An aspartate, carrying a negative charge, sits near a largely nonpolar patch on the target, the molybdenum cofactor guanylyltransferase MobA from Hyphomicrobiales. The binder is an 83-residue minibinder. Every structure and binding change here is a computational prediction, not an observation.

Target: MTARNRPHDQAVNPPPGAAIAAAIIAGGAGRRMGTSAEGRDKPMRLLAGRPLIEHVVARMQPQARLVAINANGDPDRFAGMAVPVIADRPGPGAGPLRGIATMLDWAAGQPQITHLATAPADCPFLPRDLVERLAAACTSPGCAAVAASGGRTHPLCGLWPVTLAPLLENHLHSAADLSIRAFLDRIACATVEFPFANRADPFFNINRPEDLETAERILANR

Starting binder: HDDDDDEEKRELLREILEFIAESYVKSGNKDKALLWFEYVRSQAENGDIDALYLIYDYLKDRSKDNRKKNKRFYRYFLRFLEQ

Modelled complex:
């Protein structure tokens, strides 16, 4: 299935926050989000004494009805965050897109939830209005929205209608290119710009030790 | 020409509507039901029967069950498609 047909989509009202669940996409057990891997465990590094993912959970909790972490491996490493931890469903594909598919199916099964908001585990300064702004752009029943800043899109920072769950799972079984962008190119997707002027990019992600030091300074000055 | 495709599509849409009604309308999930209804309508208008089969399989797996007779909601949806 490769068809994308934006001109035929019927307009719908943007989802309210009470209809939105959020997922923090943390990935596999120690491959990219593990507890002790040198350089491979950057989102689990401490920022102001707490793991980066804890900062992301705290940022997303006011913006959604439900929050969960998508992660493989031992869920007890996240026990202090008091949110569900959901491992990837079995199936083809790896990386963030399998995580999004897992969480979209989870959200589709939750009462009253129509959309899933996603965020990566290494962006501690996400906008406090991220979900509200993405929701305002979701005006047709199959339309996703993704955040952008500084001329770059952030596909892991998005809002996904639960109606995409069967299509995304099929994409994982059939497509040659399993990047998030390849899937987004097959569906209606709005891009929402988040300006930041002279402030730090709110989608700043922490990859290297100097990024962590920068993040510490940002927090100390707040 | 679309006589065979239209009948197959009509039957498939009938079953999808039953699953939406069973899963969401009866339980008071109005916004979720509307989202699914409008998405299914969009895919049907685009002629994407493969997407409709994916939707059918997905909703069938999540439905409690069998095709209960929810003829009122279902006839509304078929009437819409026959225009």
């Amino acid at each position: 299935m490769t068809a994308r047909n934006r001109p035929h989509d019927q307009a719908v009202n943007p989802p309210p926050g009470a209809a939105i669940a959020a997922a923090i996409i943390a990935g596999g057990a120690g491959r990219r989000m593990g507890t002790s891997a040198e350089g491979r465990d950057k989102p689990m590094r401490l920022l102001a004494g707490r793991p980066l993912i804890e900062h992301v959970v705290a940022r997303m909790q006011p913006q959604a009805r439900l929050v969960a972490i998508n992660a493989n491996g031992d869920p007890d490493r996240f026990a202090g965050m008091a949110v569900p931890v959901i491992a990837d469903r079995p199936g083809p594909g790896a990386g963030p897109l399998r995580g999004i598919a897992t969480m979209l199916d989870w959200a589709a099964g939750q009462p009253q939830i129509t959309h899933l908001a996603t965020a990566p585990a290494d962006c501690p300064f996400l906008p406090r209005d991220l979900v509200e702004r993405l929701a305002a752009a979701c005006t047709s029943p199959g339309c996703a929205a993704v955040a952008a800043s500084g001329g770059r899109t952030h596909p892991l920072c998005g809002l996904w209608p639960v109606t995409l769950a069967p299509l995304l799972e099929n994409h994982l079984h059939s497509a040659a290119d399993l990047s998030i962008r390849a899937f987004l190119d097959r569906i209606a997707c709005a891009t929402v710009e988040f300006p930041f002027a002279n402030r730090a990019d709110p989608f700043f992600n922490i990859n290297r030790p100097e990024d962590l030091e920068t993040a510490e300074r940002i927090l100390a000055n707040r | 020409h679309d006589d065979d495709d239209d009948e197959e599509k009509r039957e498939l849409l009938r079953e999808i509507l039953e699953f939406i009604a069973e899963s969401y309308v009866k339980s008071g999930n109005k916004d979720k039901a509307l989202l699914w209804f409008e998405y299914v309508r969009s895919q049907a208008e685009n002629g994407d029967i493969d997407a409709l089969y994916l939707i059918y399989d997905y909703l069938k797996d999540r439905s409690k069950d069998n095709r209960k007779k929810n003829k009122r909601f279902y006839r509304y949806f078929l009437r819409f498609l026959e225009q």

Each design edits the reference, the best binder so far, and is compared with it.

## Design 1

Problem: Do Y39→V and A51→N reduce predicted binding?

Solution: No, they increase it. In the binder's second helix, V39 keeps the tyrosine's contacts with target P141 and T163 but gives up G142 and L167. In the third helix, N51 reaches target L167, where alanine had no steady contact. Either edit could explain the gain, and both enter the reference.

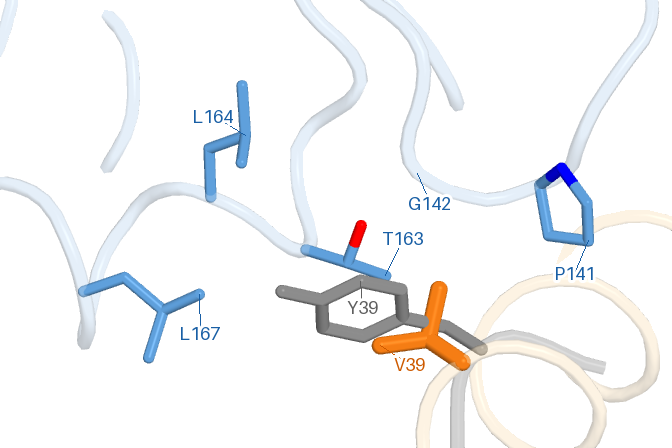
Y39→V near target P141, G142, T163 and L167, with the old side chain gray, the new one orange and the target's residues blue. Here and below, any dashes link polar atoms that lie close in one sampled model; some don't hold up in repeat predictions, and the text doesn't count them.

## Design 2

Problem: After D31→R, R41→P and R62→K, is the binder predicted to attach better?

Solution: No, far less well, and it cannot be placed reliably. In the reference, D31 grazes target T114, R41 lies near the like-charged target R6, and R62 forms a salt bridge with target D105, the aspartate. Proline may disrupt the second helix, and lysine may bridge less well.

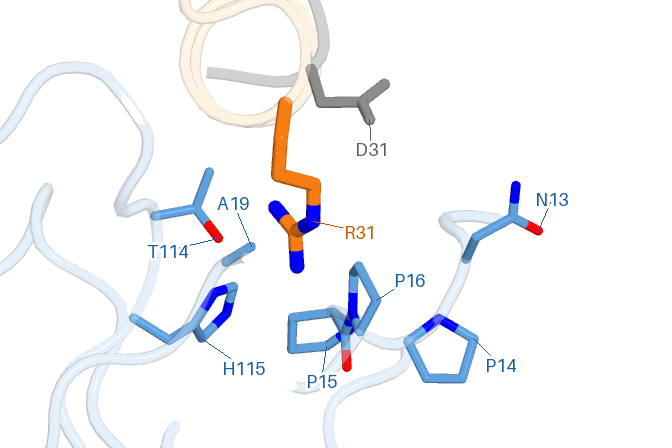
D31→R laid onto the reference's pose, near target T114 and H115.

## Design 3

Problem: What is the likely effect of I55→T and Y58→W?

Solution: Likely a loss in binding. Both lie in the third helix, where position 55 only brushes target P166 before and after. W58 still rests against target A108, A165 and P166, but loses the tyrosine's hydrogen bond to target D105. The missing hydroxyl is a plausible cause.

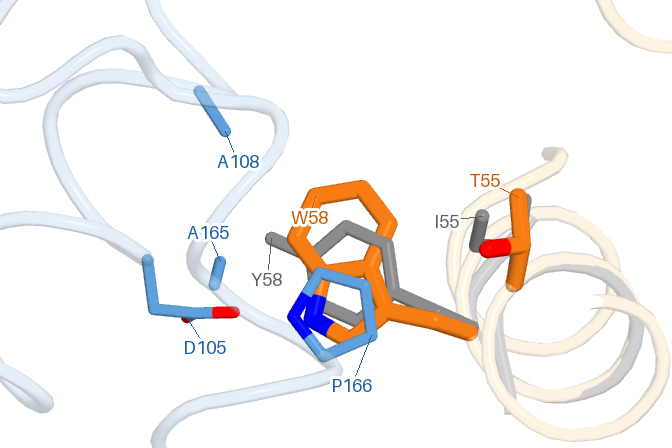
Y58→W and I55→T near target D105, A108, A165 and P166.

## Design 4

Problem: Is the predicted effect of N29→Q, K32→R and L35→R on affinity enhancing, neutral or detrimental?

Solution: Detrimental. In the binder's loop, Q29 loses a hydrogen bond to the backbone of target P111. In the second helix, R32 keeps backbone bonds to target A108 and Q110 but not I113. R35 bonds to the backbone of target N13 while leaving P141 and T163, which may be a poor trade for leucine's nonpolar fit.

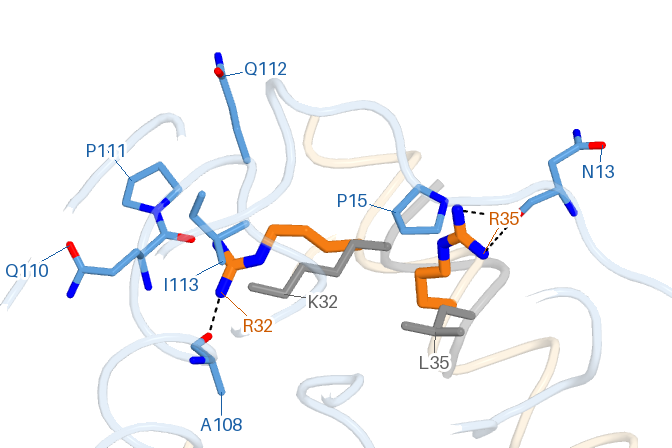
K32→R and L35→R near target N13, A108, Q110 and I113.

## Design 5

Problem: Is the S27→E, N29→D, L54→E variant predicted to bind worse than the reference?

Solution: Yes, worse. E27, in the first helix, loses serine's contact with target P111, and D29 moves its backbone hydrogen bond from target P111 to Q112. E54, in the third helix, keeps target N170 but leaves L167, whose hydrocarbon side chain probably suits leucine better than a charge.

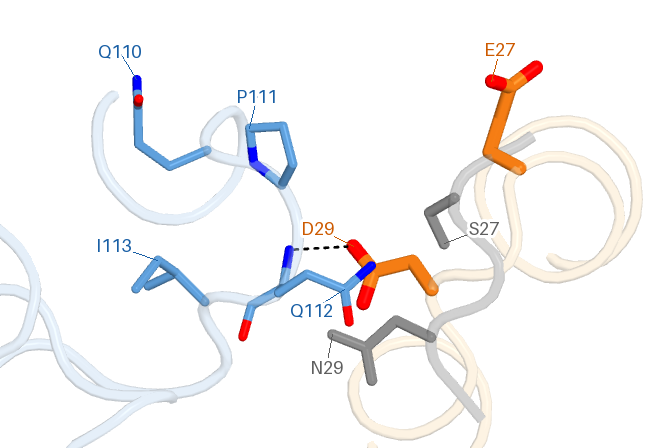
N29→D and S27→E near target P111 and Q112.

## Design 6

Problem: How does the L35→T, V39→N, Y58→W variant fare in the prediction?

Solution: It fares far worse. T35 retains only target T114, V39→N gives up target P141, and W58 again lacks the bond to target D105. Small polar side chains at 35 and 39 probably cover this patch poorly.

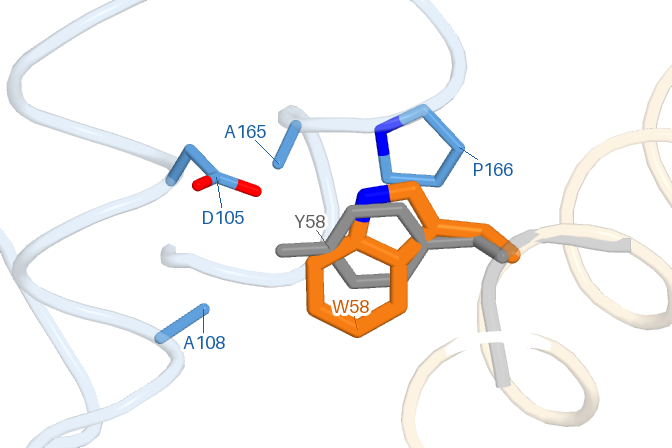
Y58→W near target D105, A108, A165 and P166.

## Design 7

Problem: Do N46→Q and N51→W reduce predicted binding?

Solution: Yes, greatly. Q46, in the second helix, loses faint contacts with target T2 and R4, while W51 still meets target L167. Elsewhere, binder N29, K32 and Y58 lose contacts. Tryptophan's bulk may unsettle the fit, but the local changes explain little.

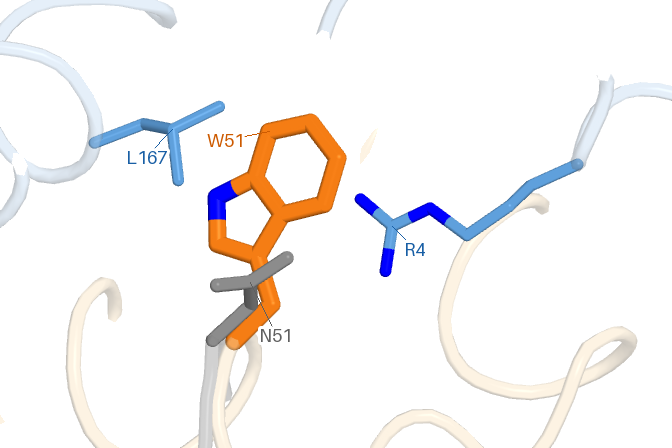
N51→W near target R4 and L167.

## Design 8

Problem: After L35→Y and L54→A, is the binder predicted to attach better?

Solution: No, far less well. Y35 gains target H115 but loses T163. A54 touches target P166 and N170 but no longer L167, which binder I55 now meets. A ring may fit position 35 poorly, and alanine may be too short at 54.

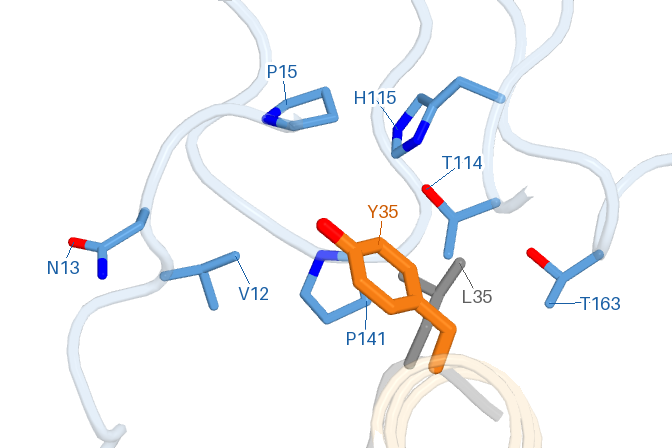
L35→Y near target T114, H115, P141 and T163.

## Design 9

Problem: What is the likely effect of E45→D and L54→K?

Solution: Likely a loss in binding. The shorter D45, in the second helix, loses glutamate's salt bridge with target R6. K54 keeps target N170 but leaves L167, as E54 did, suggesting that neither charge replaces leucine well.

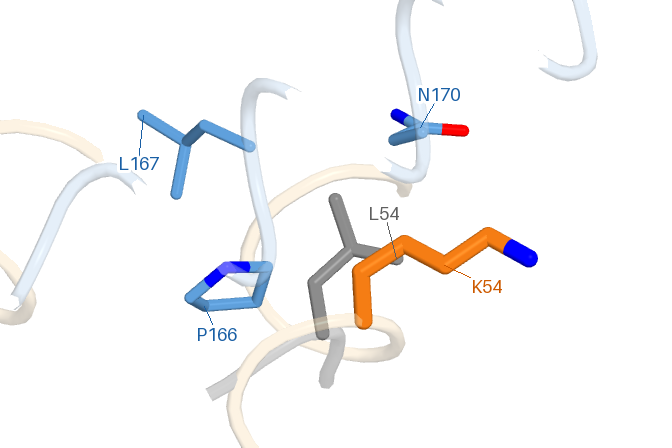
L54→K near target P166, L167 and N170.

## Design 10

Problem: Is the predicted effect of S42→I and Y58→L on affinity enhancing, neutral or detrimental?

Solution: Strongly detrimental, with no dependable binding position. S42, in the second helix, only skims target A3 in the reference. Leucine at 58 has neither the ring that lay against target A165 and P166 nor the hydroxyl for D105, making it the likelier cause.

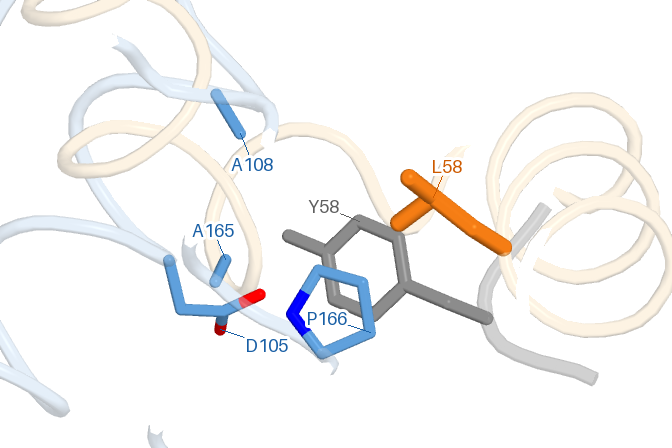
Y58→L laid onto the reference's pose, near target D105, A165 and P166.

## Design 11

Problem: Is the K32→L, V39→F, S42→Y variant predicted to bind worse than the reference?

Solution: No, it is better, and the binder shifts on the target. L32 gives up lysine's backbone hydrogen bonds to target A108, Q110 and I113 but stays against T114. F39 covers target G142, T163 and L167, while Y42 takes up its former contact with P141. Binder N29 now bonds to the backbone of target I113. Broader nonpolar coverage plausibly outweighs the lost bonds, though no edit is tested alone. All three enter the reference.

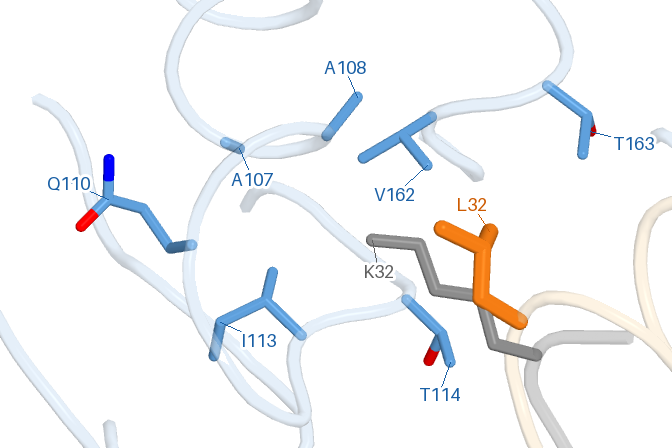
K32→L near target A108, Q110, I113 and T114.

## Design 12

Problem: How does the W36→F, I55→T, Y58→W variant fare in the prediction?

Solution: It fares far worse, with no trustworthy placement. In the reference, W36 in the second helix lies against target T163 and P166, I55 brushes P166 and L167, and Y58 bonds to D105. Changing all three may undo the fit around target P166.

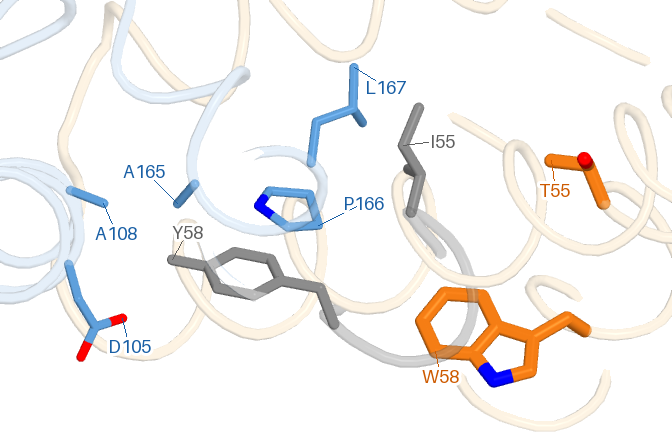
Y58→W and I55→T laid onto the reference's pose, near target D105, P166 and L167.

## Design 13

Problem: Do W36→F and Y58→W reduce predicted binding?

Solution: Yes, greatly, and the binder's position is again uncertain. The loss therefore does not require I55→T. A smaller ring beside target P166 and no hydroxyl for target D105 are both possible causes.

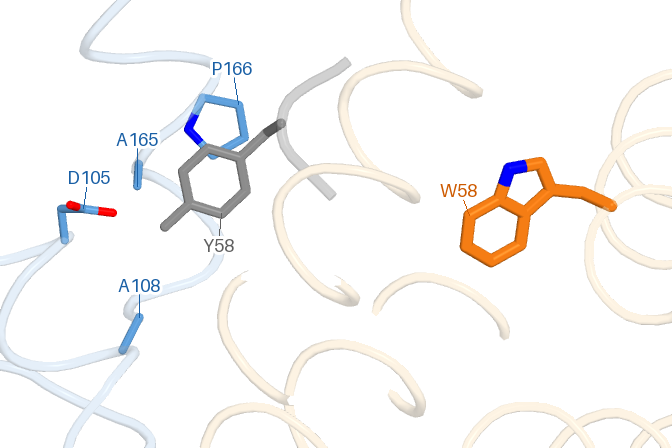
Y58→W laid onto the reference's pose, near target D105, A165 and P166.

## Design 14

Problem: After L35→E, W36→F and Y58→W, is the binder predicted to attach better?

Solution: No, less well. E35 loses target H115 and T163, and F36 no longer reaches target P166. W58 gains target A108 but makes no bond to D105. The contacts do not explain why adding L35→E gives a milder loss than in design 13.

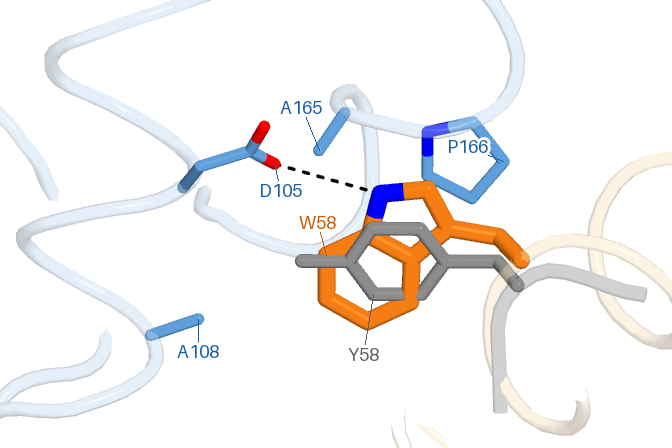
Y58→W near target D105, A108, A165 and P166.

## Design 15

Problem: What is the likely effect of Y24→F, L35→E and I55→T?

Solution: Likely a large loss in binding. Position 24, in the first helix, has no steady target contact either way, and T55 only grazes target P166. The clearest change is E35 leaving target H115 and T163, although effects on the binder's own fold may also contribute.

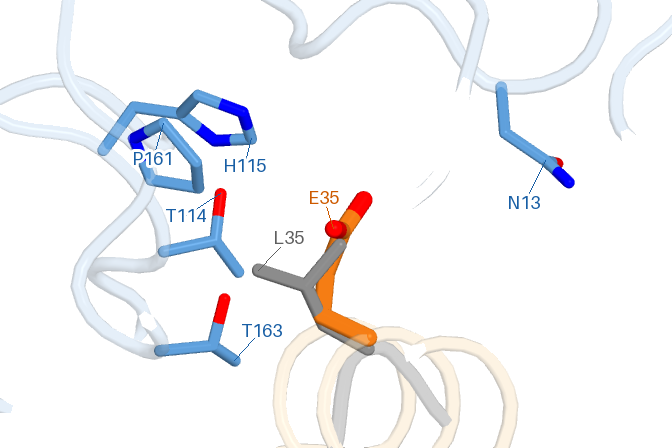
L35→E near target T114, H115 and T163.

## Design 16

Problem: Is the predicted effect of R14→A, D31→P and W36→F on affinity enhancing, neutral or detrimental?

Solution: Strongly detrimental, and no reliable complex emerges. In the reference, R14 in the first helix has no lasting target contact, and D31 just touches target T114. Proline may distort the second helix, while phenylalanine offers target P166 less surface than tryptophan.

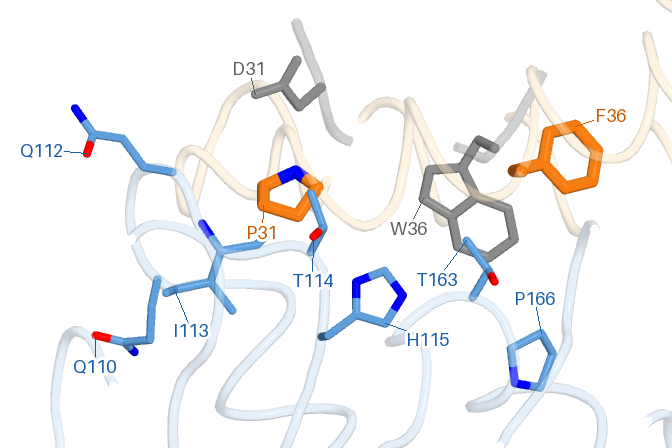
W36→F and D31→P laid onto the reference's pose, near target T114, T163 and P166.

## Design 17

Problem: Is the L32→M, I55→F, R62→N variant predicted to bind worse than the reference?

Solution: Yes, far worse, and it cannot be positioned with confidence. Neutral N62 cannot keep the salt bridge with target D105. F55 may crowd target P166 and L167, and M32 may sit differently against target T114. Their shares cannot be separated.

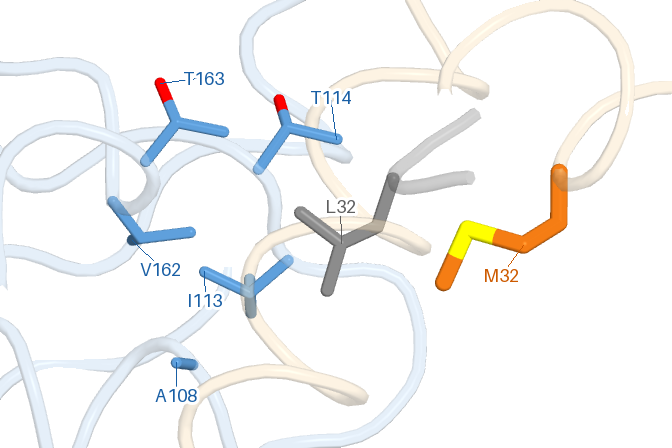
L32→M laid onto the reference's pose, near target I113, T114 and T163.

## What the target wants

The best binder is design 11, which differs from the start by K32→L, Y39→F, S42→Y and A51→N. It is predicted to bind far better than the start, with a confidently modelled interface.

Final binder: HDDDDDEEKRELLREILEFIAESYVKSGNKDLALLWFEFVRYQAENGDIDNLYLIYDYLKDRSKDNRKKNKRFYRYFLRFLEQ

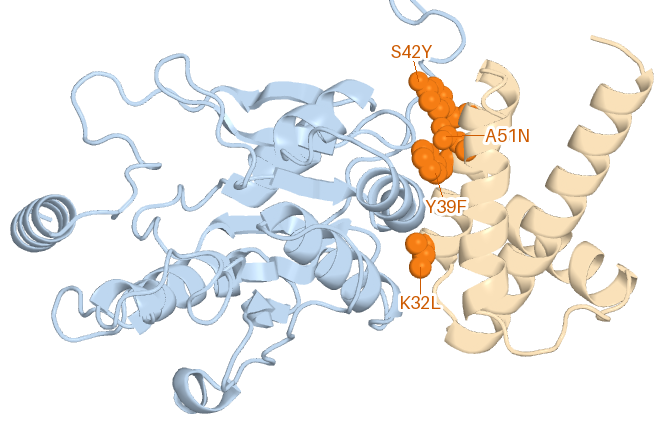
The final complex, with the target pale blue, the binder pale orange and side chains that differ from the start as orange spheres.

The predictions favor a largely nonpolar second helix, with L32 and L35 against target T114, W36 against T163 and P166, F39 over G142, T163 and L167, and Y42 on P141. Every replacement tried for L35 loses target T163. In the third helix, they favor N51 beside target L167, leucine at 54 beside N170, and two partners for target D105: the hydroxyl of Y58 and the positive charge of R62.

They disfavor charged or small polar residues at 35, charges at 54, proline in the second helix, and replacing W36, Y58 or R62. Because every design combines edits, these preferences are inferences from recurring patterns.